Side-chain edits in a minibinder designed against a Roadblock/LAMTOR2 domain

The target was a Roadblock/LAMTOR2 domain-containing protein from Candidatus Lokiarchaeota archaeon.

Target sequence: MSFDFRKIEQLLKDLASQTTGIQASALVSDLGLPIVSALPFKADEEIIAAMTAAIHNVSARSVVELKRGDLKQVLIEGEDGYLILKGAGQFVLSILADKSANLGMVFLVINKVATQIKNMK

Starting binder sequence: SAKKLFKQMILVIVLTMIDKIRKGPSKEVADEAIRELRELVKNDKNPSHKDNREKALKLADTIAEVRDNPYDPVEVDKLIQKMVKIMASIN

Computed backbone of the complex, before any changes:
């Protein structure tokens, strides 16, 4: 067993404190189960995990079917902010960011965190 | 919390096994996951974890069913869905 859950929880907490605009993060399985979260608000973690997995899995299939290669990330823009998903092996990193976020910085940081999680195997 | 960590360990053991067997059946991968779940339960004495210990053992039994019948894709999928339901019920 090589997963360090305390380190993952700290990485998720650091996302919000380290990067302007990141409001929340969660790590879920690609089967839709919540694993670790850093949510500053009360939320239904099971629903968030199921939505995250569904969106990620359809997106990953779509880019392969349309010959766009392997999925890098998903960006969903709402009127009040962004939902960003990044695969990390069998897991999916899910990020909520508000409109103040610098998306270039957000992508850079989530890629770093996703790589760290993927390499924990 | 200790209960949250116990839950997380159960989930990652089972999810890691599922991820590996998606790439091909392996008695060794299934046996390792079963052993890990049983050791986790054996080594945990916290009374508040009793329900989750029982679920971990049910997961181990379900993994053994996958191990014993690995080449029927309909049955394997049914057993994986059963494991997902059990994992979703862990508090």
């Amino acid at each position: 067993m090589s997963f360090d859950f305390r380190k993952i929880e700290q990485l998720l907490k650091d996302l919000a404190s380290q990067t302007t605009g990141i409001q929340a993060s969660a790590l879920v399985s690609d089967l839709g189960l919540p694993i670790v979260s850093a949510l500053p608000f009360k939320a239904d973690e099971e629903i968030i995990a199921a939505m995250t997995a569904a969106i990620h899995n359809v997106s990953a299939r779509s880019v392969v079917e349309l010959k766009r290669g392997d999925l890098k990330q998903v960006l969903i823009e709402g009127e009040d902010g962004y939902l960003i998903l990044k695969g990390a092996g069998q897991f999916v990193l899910s990020i909520l960011a508000d409109k103040s976020a610098n998306l270039g910085m957000v992508f850079l940081v989530i890629n770093k965190v996703a790589t760290q999680i993927k390499n924990m195997k | 919390s200790a209960k949250k960590l116990f839950k997380q360990m159960i989930l990652v053991i089972v999810l890691t096994m599922i991820d590996k067997i998606r790439k091909g059946p392996s008695k060794e991968v299934a046996d390792e996951a079963i052993r890990e779940l049983r050791e986790l339960v054996k080594n945990d004495k916290n009374p508040s974890h009793k329900d989750n210990r029982e679920k971990a053992l049910k997961l181990a039994d379900t993994i053994a069913e996958v191990r014993d019948n690995p080449y029927d894709p309909v049955e394997v999928d049914k057993l994986i869905q059963k494991m997902v339901k059990i994992m979703a019920s862990i508090n």

All structures and effects on binding were predicted computationally, and none was measured.

The first candidate carried D19H, which produced weaker predicted binding than the starting design, the initial template. In the binder's first helix, D19 had rested against target Q90. The histidine variant could not be placed reliably on the target, so no contact explained the loss, and the edit was dropped.

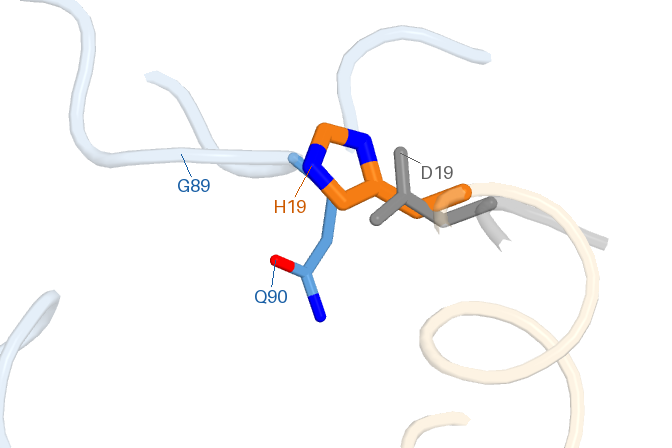
D19H beside target G89 and Q90, with the old side chain gray, the new one orange and target residues blue. The close-ups each come from a single predicted structure, whose polar contacts are dashed; the discussion ignores those that don't recur across predictions.

K4E, L11M and R22Y together left the design a much weaker binder in the prediction. Binder L11 had lain against target I35 and R22 had formed a salt bridge with target D30, while K4 had no stable partner. Tyrosine could not supply that charge pairing, but with the variant's position uncertain, no single edit could be blamed.

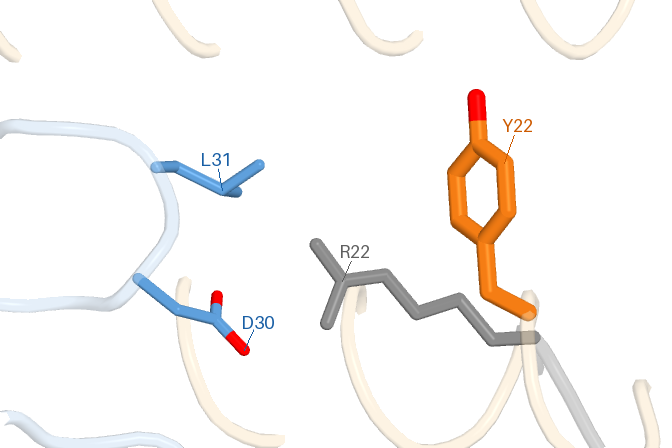
R22Y near target D30 and L31, with the variant laid onto the earlier design's pose.

Carrying Q8E, I18M and V84G, the binder was severely impaired in predicted binding relative to the template. Binder Q8 had touched target F5 and hydrogen-bonded to the backbone of target I35, while I18 and, marginally, V84 had met target L31. No dependable complex emerged. Glutamate lacks glutamine's amide donor and glycine tends to destabilize helices, so either might have contributed.

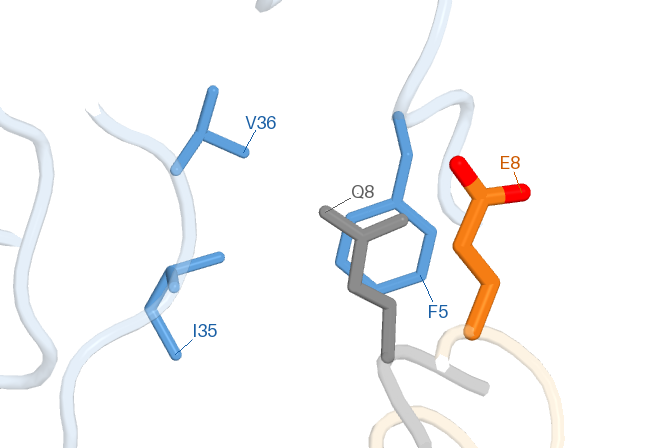
Q8E beside target F5, I35 and V36.

The A88R variant was expected to bind more tightly than the template. In the binder's fourth helix, alanine had only grazed target L33. Arginine lay against that leucine, hydrogen-bonded to the backbone of target G32 and formed a salt bridge with target E46, suggesting that its reach and charged tip both helped. This candidate became the template.

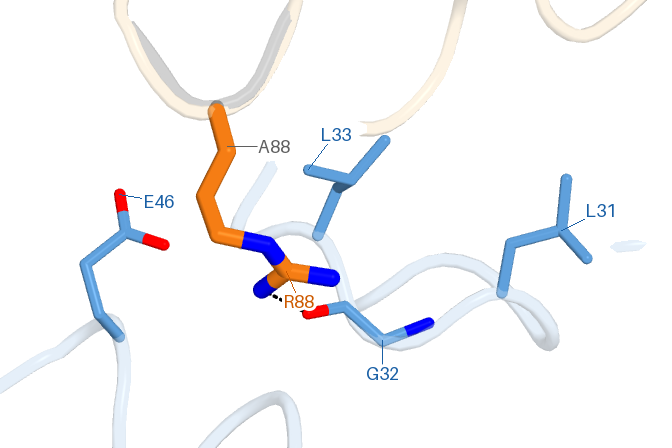
A88R with target L31, G32, L33 and E46.

Against the target, the variant with Q8R, L15T and D19H performed better than the template in the prediction. Binder R8 kept glutamine's contacts and added a salt bridge with target E9. The smaller T15 still met target S29 but exchanged target L33 for Q90, and H19 hydrogen-bonded to target D30 while staying against Q90. Binder V12 also reached target F91, although R22 lost its bridge to target D30 and R88 its bond to target G32. Since D19H had fared worse alone, its effect may have depended on its surroundings. All three edits were carried forward, with none individually credited.

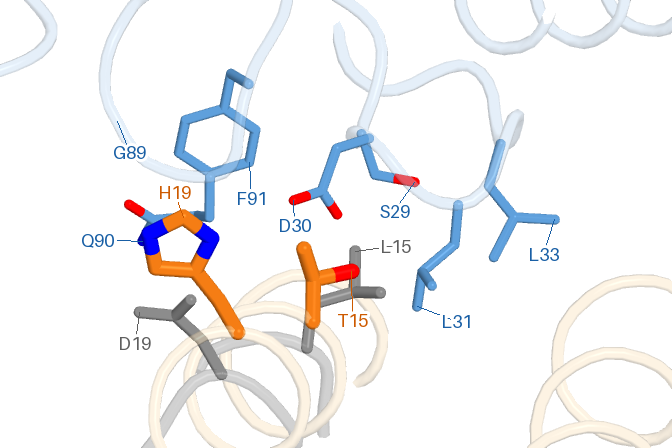
L15T and D19H near target S29, D30, L33 and Q90.

R8S, I18V and R22E together appeared to impair predicted binding severely. Binder S8 retained the contacts with target F5 and I35 but lost the bridge to target E9. V18 still met target L31, whereas E22 lost arginine's faint contact with it. Removing positive charge from a binder facing acidic residues was a plausible cause, and a new bridge from binder K7 to target E46 did not compensate.

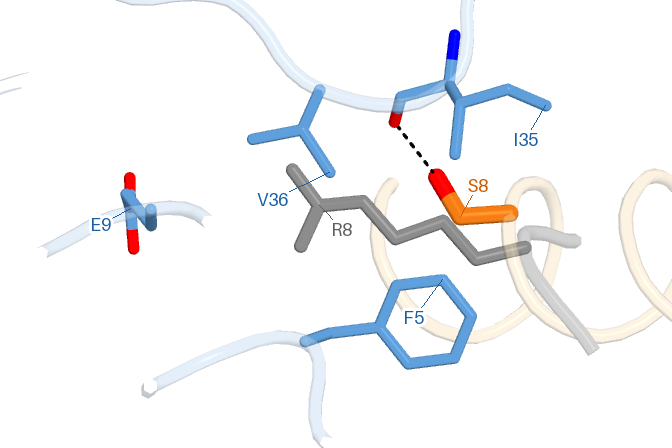
R8S with target F5, E9, I35 and V36.

What V12R, R22M and M87S produced was far weaker predicted binding, with no trustworthy arrangement of the complex. Binder V12 had nestled among target M1, F3, F5 and F91, M87 had covered target L33, and R22 had been peripheral. A long, charged side chain probably suited the hydrophobic cluster poorly, although the loss of methionine could also have mattered.

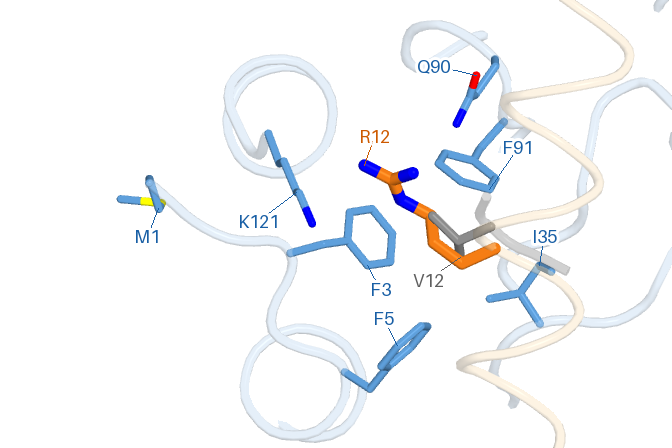
V12R among target M1, F3, F5 and F91.

T62I left the design an about equally good binder by prediction. Neither threonine nor isoleucine at this site in the binder's third helix made lasting contact with the target, and the template was retained.

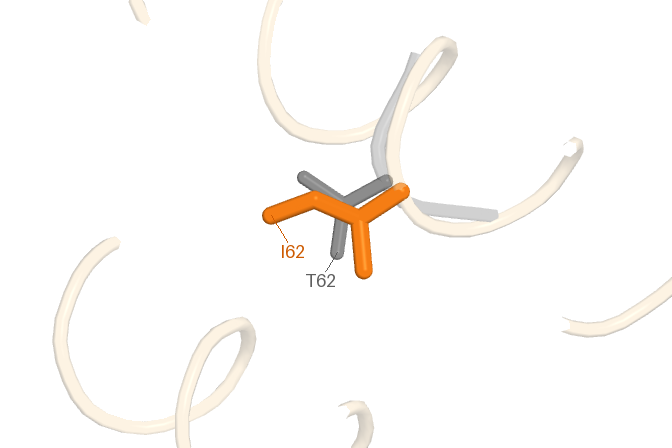
T62I, with no target residue close enough to be drawn.

Carrying R8W, the binder was greatly impaired in modelled binding. Tryptophan lay against target F5, I35 and V36 and kept the backbone hydrogen bond to I35, but gave up the salt bridge with target E9. This isolated edit suggested that charge pairing was worth more here than added hydrophobic surface.

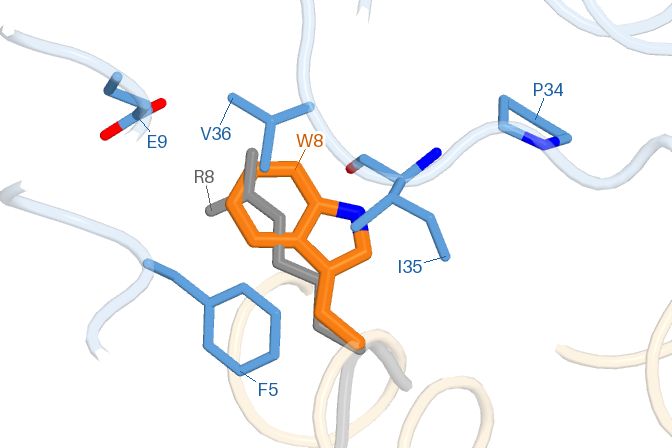
R8W with target F5, E9, I35 and V36.

The variant with R8V, T15S and M87Y was expected to bind far less tightly than the template. Binder V8 touched target F5 and I35 but made neither of arginine's polar interactions. S15, lacking threonine's methyl group, only brushed target S29, L31 and Q90, while Y87 remained on target L33. Binder V12 also slipped from target M1 and F5, so the loss may have been spread across the helix.

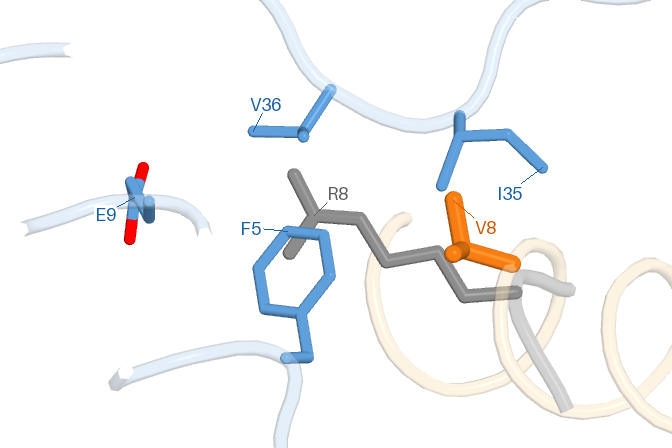
R8V with target F5, E9, I35 and V36.

Against the target, the V84A variant was predicted to perform worse than the template. Valine in the binder's fourth helix had rested on target L31, and alanine no longer reached it consistently. Even this small hydrophobic contact therefore seemed useful.

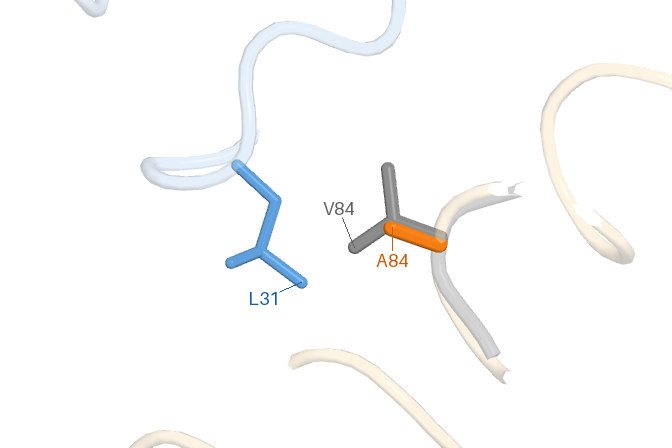
V84A beside target L31.

R8Q, T15L and A64K appeared to impair computed binding heavily. The first two restored starting residues: binder Q8 lost the bridge to target E9, and L15 returned from target Q90 to L33. K64 stayed clear of the target. Binder H19 lost its bond to target D30 and V12 its contact with target M1 and F91, and renewed polar contacts from R88 did not make up the difference. This fitted the idea that H19 needed R8, T15 or both.

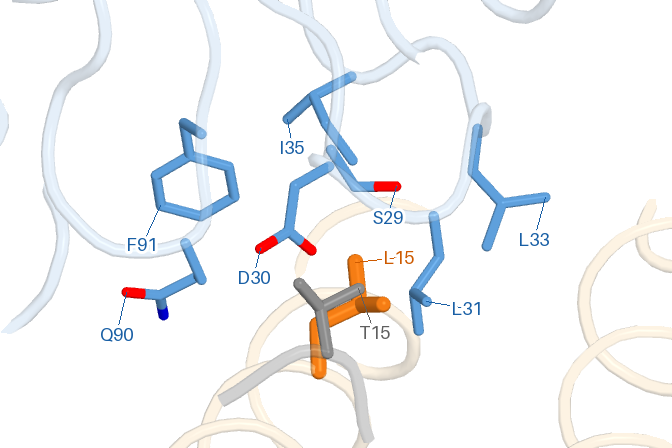
T15L near target S29, L31, L33 and Q90.

What I13F produced was much weaker predicted binding. Phenylalanine touched target M1 as isoleucine had, but neighbouring binder V12 lost that methionine and met target I35. The larger ring may have shifted the helix, although the contacts did not clearly explain so large a loss.

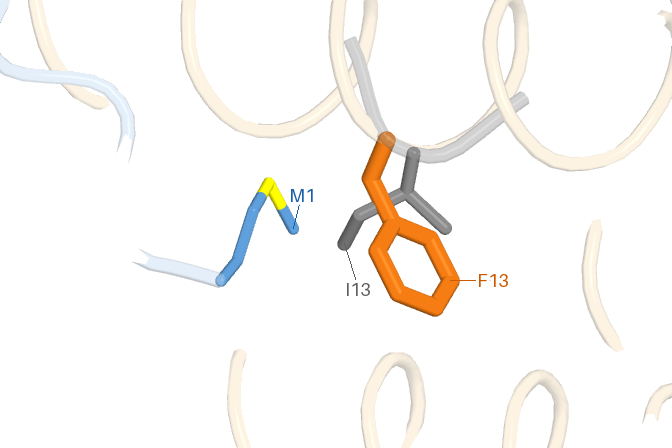
I13F beside target M1.

I21V left predicted binding essentially as it was. Although in the binder's first helix, neither residue engaged the target steadily, so removing a methyl group probably mattered little. The edit was not kept.

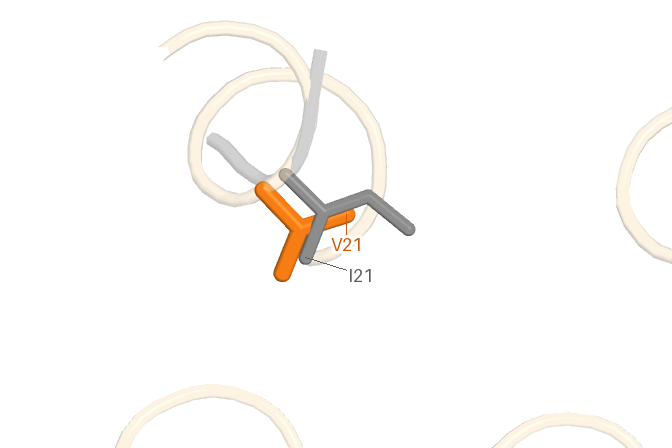
I21V, with no target residue close enough to be drawn.

Carrying H19R, the binder was strongly impaired in predicted binding. Arginine stayed against target Q90 but did not reproduce histidine's hydrogen bond to target D30, despite its complementary charge. Binder T15 also left target Q90, and V84 left target L31. In this template, the site seemed to depend more on histidine's size and geometry than on positive charge.

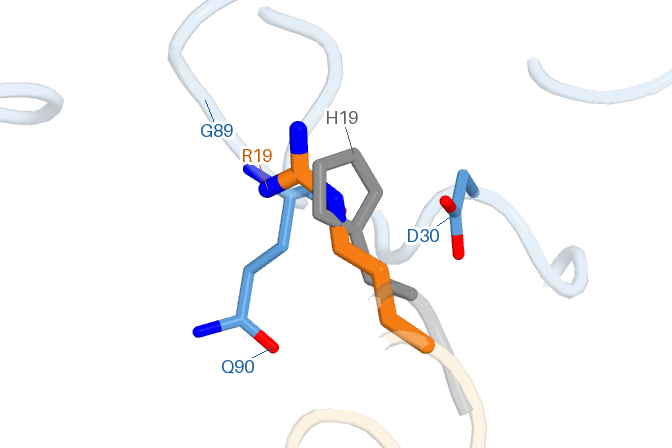
H19R with target D30, G89 and Q90.

The variant with M9L, V12F and R88D was expected to bind much less tightly than the template, and its placement was unreliable. Binder M9 had touched target M1, V12 had filled the hydrophobic cluster, and R88 had lain on target L33. Phenylalanine may have crowded the cluster, and aspartate may have been repelled by target E46, but these effects were not separated.

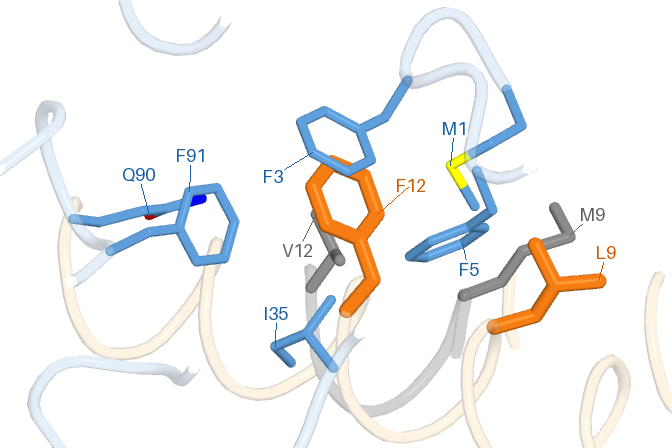
V12F and M9L near target M1, F3, F5 and F91.

Against the target, the M9F variant performed on par with the template in the prediction. Phenylalanine kept methionine's contact with target M1 and added one with target F5. The site evidently had room for a ring but gained nothing clear from it, and M9 was retained.

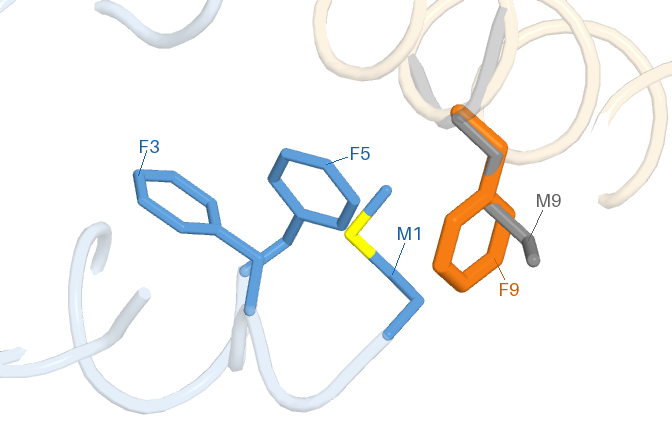
M9F with target M1, F3 and F5.

I18V appeared to improve predicted binding and was carried forward. The shorter valine still rested on target L31, and binder T15 gained a hydrogen bond to target S29, perhaps because the helix could settle more snugly. The earlier loss involving I18V was thus more likely due to R8S, R22E or both.

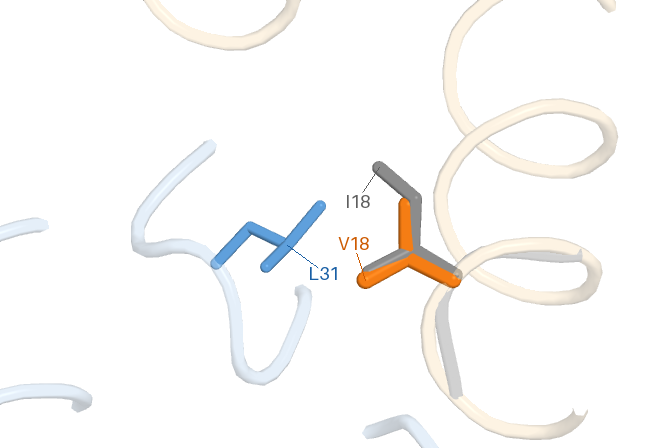
I18V beside target L31.

What K20D produced was practically unaltered predicted binding. Binder K20 had sat near the like-charged target K121. Aspartate removed that pairing but formed no stable contact, suggesting that the repulsion had been minor, and the template was kept.

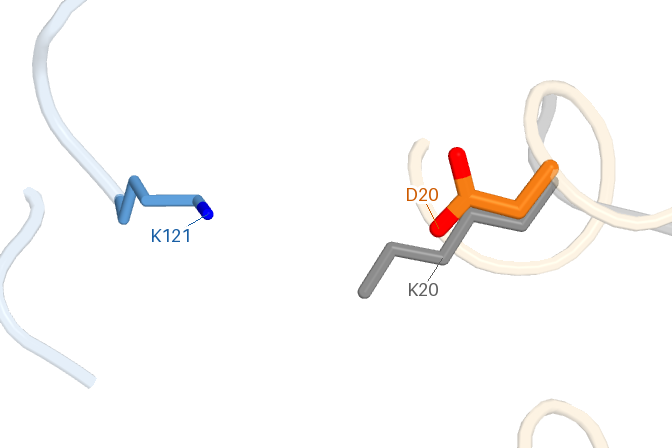
K20D near target K121.

The best design was therefore the I18V candidate, which also carried Q8R, L15T, D19H and A88R and was predicted to bind far better than the starting design.

Final binder sequence: SAKKLFKRMILVIVTTMVHKIRKGPSKEVADEAIRELRELVKNDKNPSHKDNREKALKLADTIAEVRDNPYDPVEVDKLIQKMVKIMRSIN

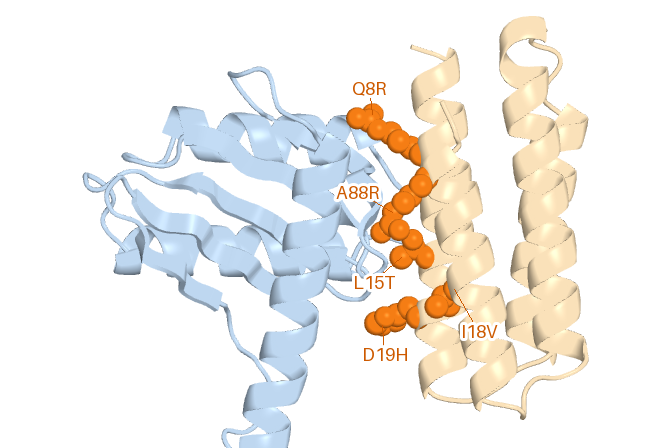
The final complex, with the target pale blue, the binder pale orange and side chains that differ from the start as orange spheres.

The predictions favored an interface carried by the binder's first helix and supported by its fourth. On the first, they favored arginine at position 8, pairing with target E9 and bonding to the I35 backbone, and a compact valine at 12 among target M1, F3, F5 and F91. Further along, they favored threonine at 15 against target S29 and Q90, valine at 18 on target L31, and histidine at 19 bonding to target D30, the last only alongside R8 and T15. Binder L5, K7, L11 and T16 also engaged the target, though their contributions were not isolated. On the fourth helix, the preferred residues were valine at 84 on target L31, with methionine at 87 and arginine at 88 on target L33, although the polar contacts of R88 came and went.

The predictions argued against giving up the positive charge at binder position 8, placing phenylalanine at 13 or arginine at 19, and shortening 84 to alanine. Large residues at 12 were also suspect, though they were tried only in combination. Overall, the modelled target favored modest, closely fitting side chains on its hydrophobic surface and well-placed polar partners for its acidic residues over added bulk.